# Design review: a 75-residue minibinder for alkyl hydroperoxide reductase

The target is alkyl hydroperoxide reductase from Pseudomonadota, possibly one domain of it; enzymes of this family break down peroxides.

Target sequence: MPLKTRTTLPNLDLPLVGGGRFDLSAQKPEAFTMIVVYRGLHCPICKGYLADLNRKIGDFAEAGVTAVAATSDGVERAEKAKQDWNLDKLPIAYDMPVTLGREWGLSVSKAIIDSEPDLFLEPGLFLIDPVGKLYAASTQTMPFARPSFAEVLQAVRYVVKNGYPARGEA

Starting binder sequence: QTLRESMREALDDFLDRYFAEHGGGTLTSAEYALEAFYHSPEFNAVLNAYLDTEEAGKAGSIFLSLMLEVLRRFQ

Folding the sequences together gives this model.
């Protein structure tokens, strides 16, 4: 079920690759926390997508956005993704429970080949305001057609400058 | 060479080998071959070569476009 904007999301408090934790409720972004949920190490298309975010993380920060990737993968697979995909700037939060993903409105898939986990989260992109309310969400049931980070960045600059309200609240 | 051109080249080479080994000529055989390519080291190598480029973020849409071109050959 898609969440309504302007509502408070269930908290997300996950371990980070490299140590520490990402606690959504503790984030103090200037404009948004952006959480990008990816399918996992088994998803080759995800590597190019997250590499693009990694290159743009400074631009997002300048626009007032704190970005993090999140996955239902465990520590070993998340560490391998961060290392092998050269995601040196992009924090990766791992061990996102699939049950929490369903509460956030994400889809869950079963494995169809041996290299996939038994269950995993399908993609989502969430912009969350500084008080923890959902501003915008985009979810998919595939990795092939996801929001362009260049376009998301342009949109963020516009909505921040103009005070454009969250839509989809009803 | 663009990511699309590299991916097409790798895909065409992979499909030739796959169909020679497993048979081809049906929509079902094409679907299996495309799934095998998606998970193949050949596809992974193409993606790795372009990770530092702007094109990397378009890899999904490029793959979808090429997949549809292949599937059309069988319908």
């Amino acid at each position: 079920m898609p969440l309504k904007t302007r509502t408070t999301l269930p908290n997300l408090d996950l371990p980070l690759v490299g140590g520490g934790r990402f606690d959504l409720s503790a984030q103090k972004p200037e404009a948004f926390t952006m959480i990008v949920v990816y399918r996992g190490l088994h998803c080759p298309i995800c590597k190019g997508y997250l590499a693009d975010l990694n290159r743009k993380i400074g631009d997002f920060a300048e626009a007032g956005v704190t970005a993090v990737a999140a996955t239902s993968d465990g520590v070993e697979r998340a560490e391998k993704a961060k290392q092998d995909w050269n995601l040196d700037k992009l924090p990766i939060a791992y061990d996102m429970p699939v049950t929490l993903g369903r509460e956030w409105g994400l889809s869950v898939s079963k494995a169809i080949i041996d290299s996939e986990p038994d269950l995993f989260l399908e993609p989502g992109l969430f912009l969350i305001d500084p008080v923890g309310k959902l501003y915008a969400a985009s979810t998919q049931t595939m990795p092939f057609a996801r929001p362009s980070f260049a376009e998301v960045l342009q949109a963020v600059r516009y909505v921040v400058k103009n005070g454009y309200p969250a839509r989809g609240e009803a | 060479q663009t990511l699309r051109e590299s991916m097409r080249e790798a895909l065409d080479d992979f499909l030739d080998r796959y169909f020679a080994e497993h048979g081809g000529g049906t929509l079902t055989s094409a679907e299996y071959a495309l799934e095998a390519f998606y998970h193949s080291p050949e596809f992974n190598a193409v993606l790795n070569a372009y990770l530092d480029t702007e094109e990397a973020g378009k890899a999904g849409s490029i793959f979808l476009s090429l997949m549809l071109e292949v599937l059309r050959r069988f319908q």

Every structure and every outcome below is a computed prediction; none of it has been measured in an assay.

The site centers on a target helix that includes P44, I45, K47, G48, A51, D52, R55 and K56. Around it lie loop residues H42, C43, N86, I112, I113, E116, P143 and F144, with W85 at the end of a neighboring helix. The surface is therefore mixed: greasy patches at P44, I45 and F144, and positive charge at K47, R55 and K56.

The starting binder meets it mainly with helices 2, 3 and 4. Y38 and F43 lie against target P44 and I45, N44 and N48 hydrogen-bond to target K47, L51 sits among target K47, A51 and W85, E54 pairs with target K56, and F63 covers target F144. Each round edits the parent, the best design so far, and the parent changes only when a round is predicted to improve on it.

## Round 1: E35L, N48Y, T53W

The edits fall on helix 2, helix 3 and the loop before helix 4. Together they likely make the binder a looser one than the parent. In the parent, N48 hydrogen-bonds to target K47, the backbone of T53 does the same with target R55, and E35 only grazes target I112 and I113. The edited binder has no reliably predicted placement, so its new contacts cannot be read. One inference is that Y48 is too bulky for the space N48 occupies, but the three edits are not separated. The starting design remains the parent.

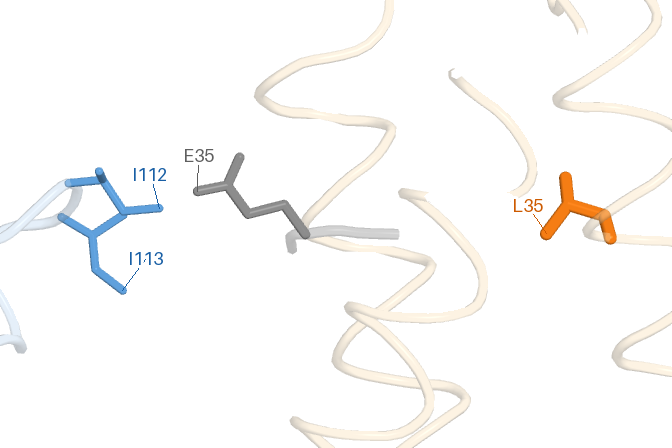
Close-up of E35L laid onto the earlier design's pose, with the old side chain gray, the new one orange and target I112 and I113 blue. The close-ups each come from a single predicted structure, whose polar contacts are dashed; some don't hold up in repeat predictions, and the text doesn't count them.

## Round 2: E31V

Following E31V, on helix 2, the binder is predicted to bind the target as strongly as before. Neither E31 nor V31 keeps a steady contact with the target. That is probably why exchanging a charged side chain for a greasy one matters so little here. The edit is not carried forward.

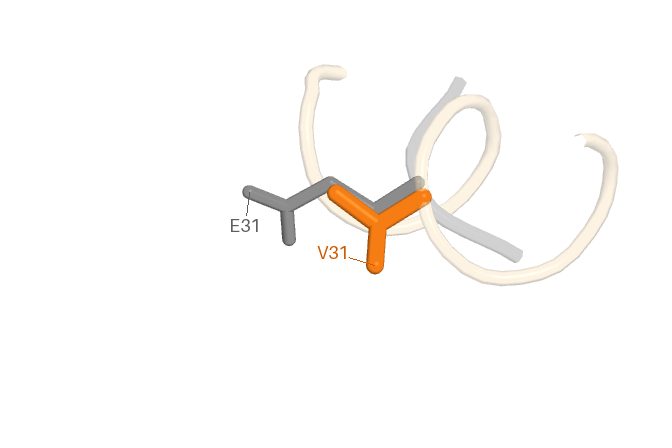
Close-up of E31V, where no target residue is close enough to be drawn.

## Round 3: M7L, N44M, N48D

One edit is on helix 1 and two are on helix 3. Under this set, the interface with the target is predicted to become far stronger. N44 had only a hydrogen bond to target K47; M44 lies against target H42, C43, P44 and K47, and its backbone hydrogen-bonds to K47. D48 replaces N48's hydrogen bond with a salt bridge to the same lysine. Position 7 touches nothing steadily before or after. The likely reason is more greasy contact at 44 plus opposite charges at 48, though the shares are unknown. All three edits carry forward into a new parent.

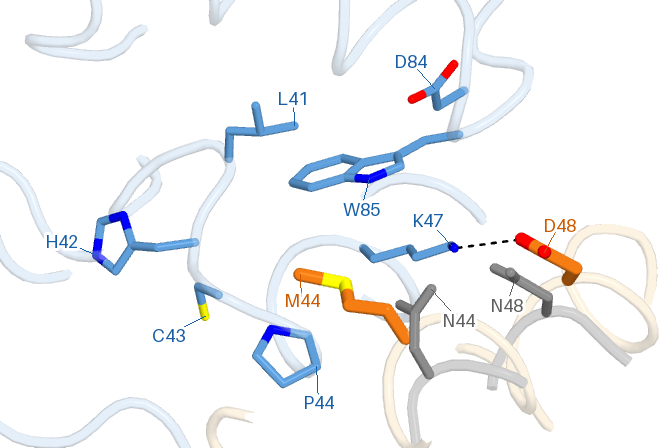
Close-up of N44M and N48D beside target H42, C43, P44 and K47.

## Round 4: F43L, L47E, G60E

Two edits are on helix 3 and one is on helix 4. The set likely makes a far looser binder than the parent. There, F43 rests on target P44 and I45, L47 covers target P44 and K47, and G60 comes only lightly near I45 and F144. The model offers no dependable pose for the variant. E47 could in principle attract K47, so charge alone does not account for the result; a plausible cost is the loss of greasy surface at 43 and 47. No edit can be singled out, and the parent stands.

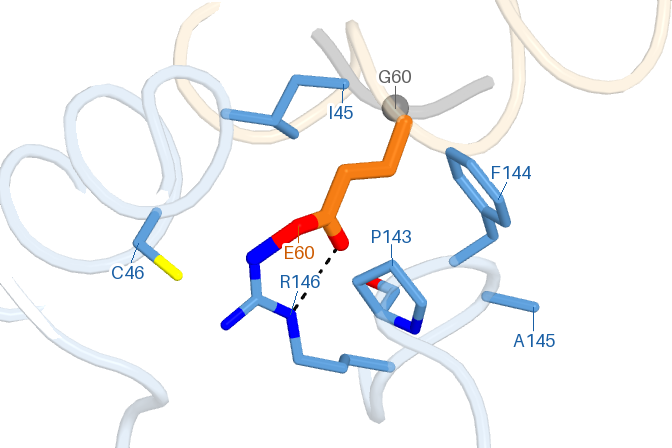
Close-up of G60E near target I45, P143 and F144.

## Round 5: L51P, A56P, A59E, L64V

These edits run from the loop into helix 4. Following them, the binder is predicted to bind the target far more weakly. The parent's L51 packs against target K47, A51 and W85, A56 against target G48, and L64 against target F144, while A59 has only slight contact with I45. No trustworthy arrangement emerges for the variant. Proline restricts the backbone and fits poorly inside helices, so P56 may disturb helix 4, but four edits arrive together and the blame cannot be divided. None is kept.

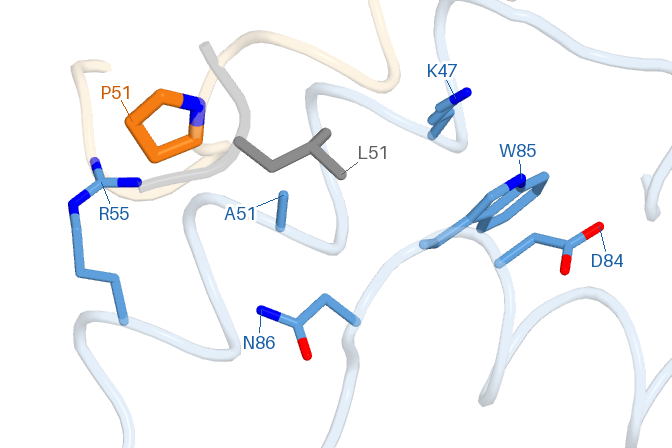
Close-up of L51P laid onto the earlier design's pose, with target K47, A51, R55 and W85.

## Round 6: L47F, D48E, D52M, E54L

Two edits are on helix 3, one is in the loop and one is on helix 4. Under them, the interface with the target is predicted to become far weaker. In the parent, L47 packs on target P44 and K47, D48 pairs with K47, and E54 forms salt bridges with target R55 and K56 despite sitting near target D52, a like charge. The binder's own D52 has only a faint contact with R55. The variant's pose is too uncertain to compare. Losing two negative charges beside a positive patch is a reasonable suspect, not an isolated cause. The parent is unchanged.

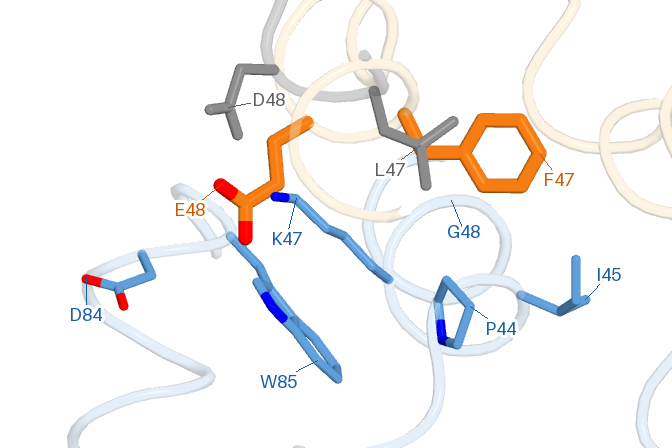
Close-up of L47F and D48E laid onto the earlier design's pose, with target P44, K47 and W85.

## Round 7: F63I

This single edit on helix 4 likely makes the binder a far looser one than the parent. F63 packs on target F144, and for I63 the model cannot place the binder with confidence. Because nothing else changes, the predicted loss belongs to this position. Isoleucine is greasy too, so the inference is that the size or the aromatic ring of F63 matters against F144. F63 stays.

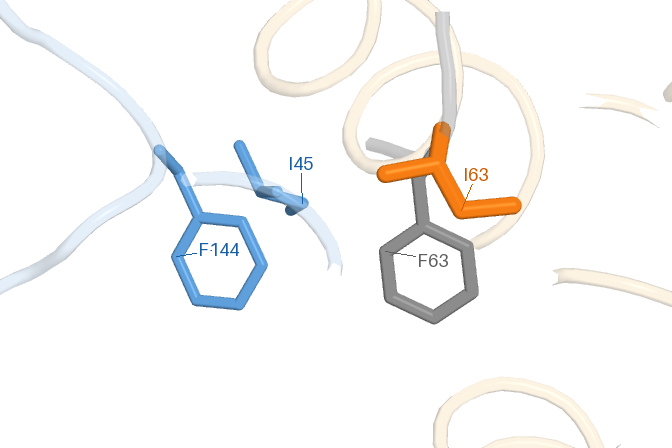
Close-up of F63I beside target I45 and F144.

## Round 8: E35L, E54N, A56Y, A59M

One edit is on helix 2 and three are on helix 4. Following them, the binder is predicted to bind the target far more weakly. The parent's E54 has salt bridges to target R55 and K56, and its small A56 sits on target G48; E35 and A59 contribute little. Again there is no pose firm enough to show what the new side chains do. N54 lacks the charge for those salt bridges, and Y56 may be too large beside G48, but either explanation remains a guess within a set of four. The parent stands.

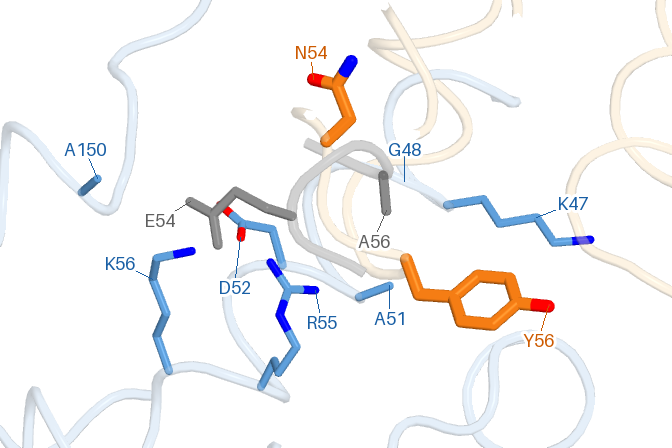
Close-up of E54N and A56Y laid onto the earlier design's pose, with target G48, D52, R55 and K56.

## Round 9: M44F

Under M44F, on helix 3, the interface with the target is predicted to become stronger. F44 keeps the packing on target H42, C43 and P44 and the backbone hydrogen bond to K47, but no longer packs on K47 itself. Elsewhere, Y38 gains target P143 and H39 gains E116, while F43 loses I45 and L64 loses F144. The flat aromatic ring probably suits this patch better than methionine's flexible chain. F44 joins the parent.

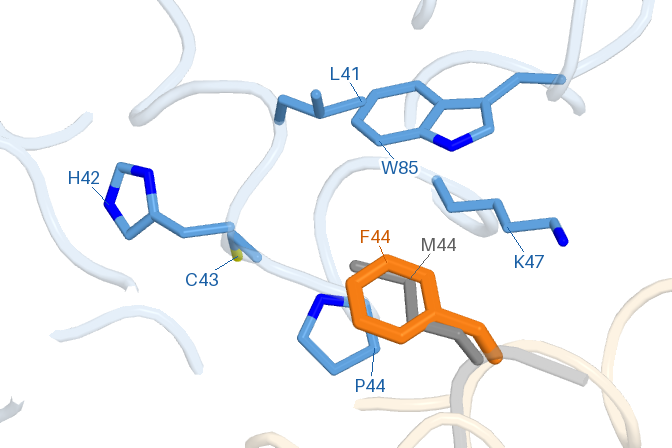
Close-up of M44F beside target H42, C43, P44 and K47.

## Round 10: T28R

This helix 2 edit likely makes the binder, relative to the parent, neither tighter nor looser. Neither T28 nor R28 has a steady contact with the target, so the added positive charge seems to have nothing to act on. T28 stays in the parent.

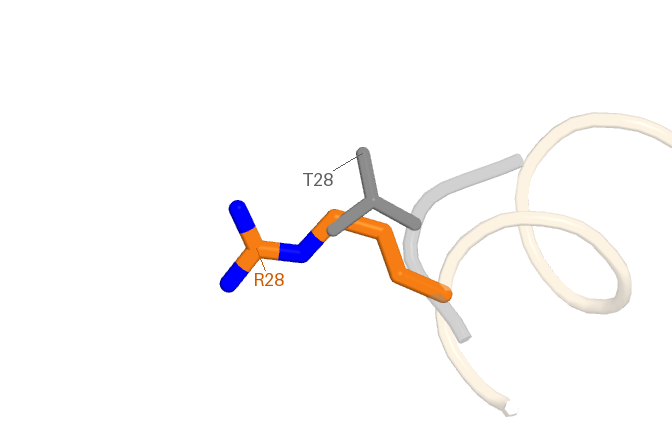
Close-up of T28R, with no target residue near enough to be drawn.

## Round 11: L15V, Y38F, F43M, A59V

The edits are spread over all four helices. Following them, the binder is predicted to bind the target more strongly. F38 keeps Y38's packing on target P44, I45, P143 and F144 but gives up its hydrogen bond to target R39. M43 still rests on P44, V59 gains packing on I45 where A59 had no steady contact, and position 15 touches nothing steadily. The extra greasy contact at 59 may help, though this round does not separate the four edits. All of them enter the parent.

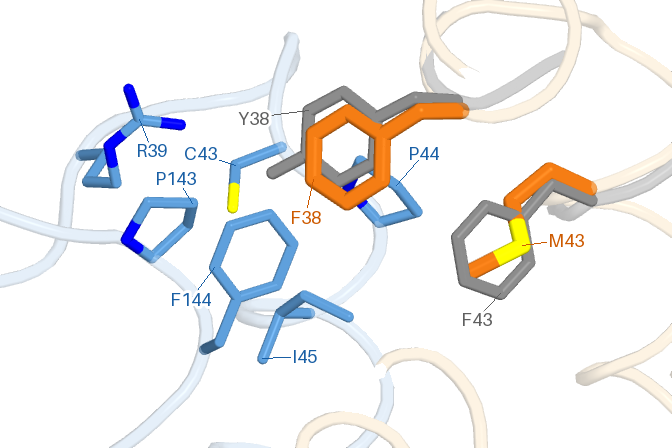
Close-up of Y38F and F43M with target R39, P44, I45, P143 and F144.

## Round 12: F38Y

Under F38Y, which restores tyrosine on helix 2, the interface with the target is predicted to become weaker. Y38 still packs on target P44, I45 and F144 but loses P143, and the earlier hydrogen bond to R39 does not return. The ring is the same, so the inference is that the added polar hydroxyl is poorly repaid in this greasy spot. F38 stays.

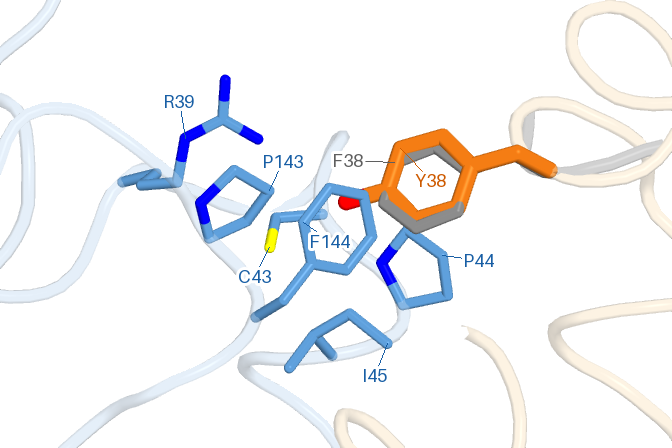
Close-up of F38Y with target P44, I45, P143 and F144.

## Round 13: F38V

F38V likely makes the binder a looser one than the parent. Where F38 packs on target P44, I45, P143 and F144, V38 makes only slight contact with P44 and F144. Valine is greasy but small, and probably cannot cover the same surface. F38 stays again.

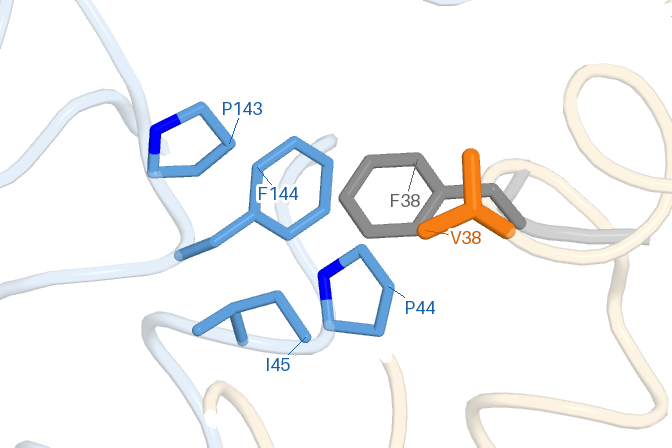
Close-up of F38V with target P44, I45, P143 and F144.

## Round 14: E35D, F44E, L47V, F63Y

One edit is on helix 2, two are on helix 3 and one is on helix 4. Following them, the binder is predicted to bind the target far more weakly. E44 forms a salt bridge with target K47 but gives up F44's contacts with H42, C43 and P44, along with the backbone hydrogen bond. V47 still packs on K47 and Y63 on F144, while the binder's L51 loses target A51 and N86. The new charge pairing apparently does not repay the lost greasy packing, although the other edits may share the blame. The parent holds.

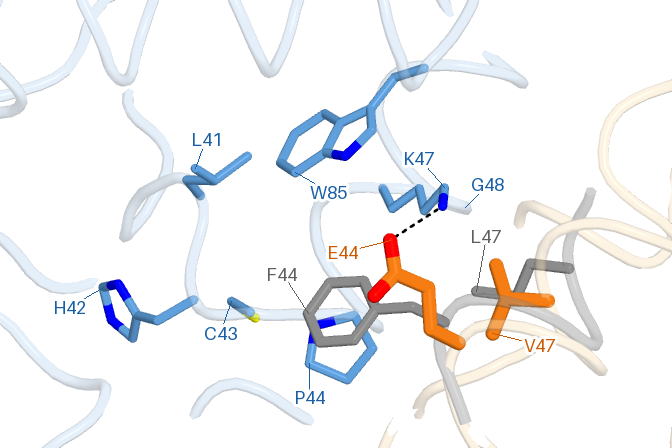
Close-up of F44E and L47V with target H42, C43, P44 and K47.

## Round 15: L47V, G57A, G60S

One edit is on helix 3 and two are on helix 4. Under them, the interface with the target is predicted to become far weaker. V47 keeps its packing on target K47, A57 now packs on target D52, and S60 on I45. Against that, V59 loses I45 and L51 loses N86. These modest shifts do not fully explain so large a drop, and no single edit can be held responsible. None is kept.

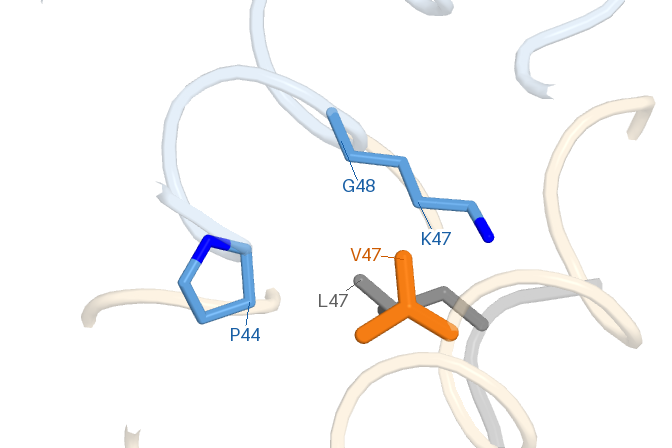
Close-up of L47V beside target P44, K47 and G48.

## Round 16: F44L, D48Y, D52E, E54Y

Two edits are on helix 3, one is in the loop and one is on helix 4. The set likely makes the binder far looser than the parent. In the parent, F44 packs on target H42, C43 and P44, D48 pairs with K47, and E54 pairs with R55 and K56. The variant's placement is too doubtful to trace what replaces them. Removing the negative charges at 48 and 54 is a likely cost, but it cannot be separated from the loss of F44's ring. The parent stands.

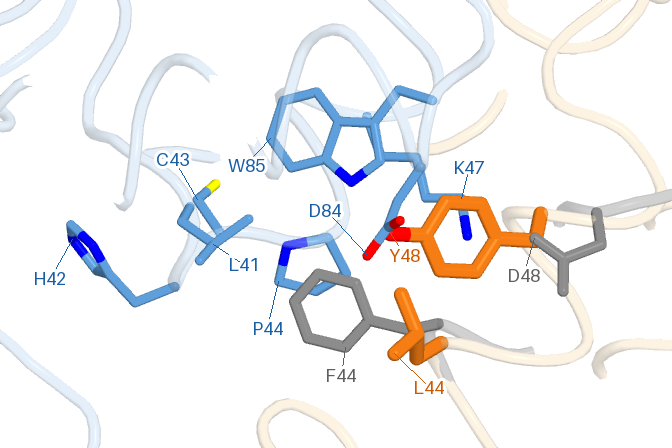
Close-up of F44L and D48Y laid onto the earlier design's pose, with target H42, C43, P44 and K47.

## The best design

The best design is the one from round 11, which carries M7L, L15V, Y38F, F43M, N44F, N48D and A59V. It is predicted to bind far more strongly than the starting design, with a confidently modelled interface.

Final binder sequence: QTLRESLREALDDFVDRYFAEHGGGTLTSAEYALEAFFHSPEMFAVLDAYLDTEEAGKVGSIFLSLMLEVLRRFQ

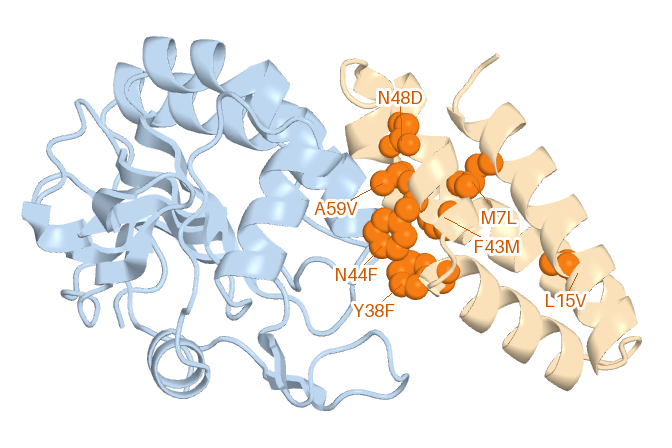
The whole final complex, with the target pale blue, the binder pale orange and the side chains that differ from the start shown as orange spheres.

## What this target wants from a binder

The predictions favor large, greasy aromatic side chains at three positions. F38 covers target P44, I45, P143 and F144, and both tyrosine and valine do worse there when tried alone. F44 covers H42, C43 and P44, where it beats methionine directly; glutamate and leucine appear only in losing sets. F63 sits on F144, and isoleucine alone is predicted to be very costly.

Negative charge appears to suit the lysine and arginine side of the site. D48 faces target K47, and E54 faces R55 and K56. Sets that remove these charges fare badly, but neither position is tested alone.

Around these anchors, the evidence is softer. L47 and L51 give greasy cover near K47 and W85, and every set that changes either one loses. Small A56 fits beside G48, while proline and tyrosine there appear only in losing sets. M43 and V59 belong to an improving set, without individual proof.

What to avoid, then, is shrinking the aromatic anchors, trading F44's packing for a charge, or stripping the acids that face K47, R55 and K56. Positions 28 and 31 lie away from the target, and the single edits tried there change little.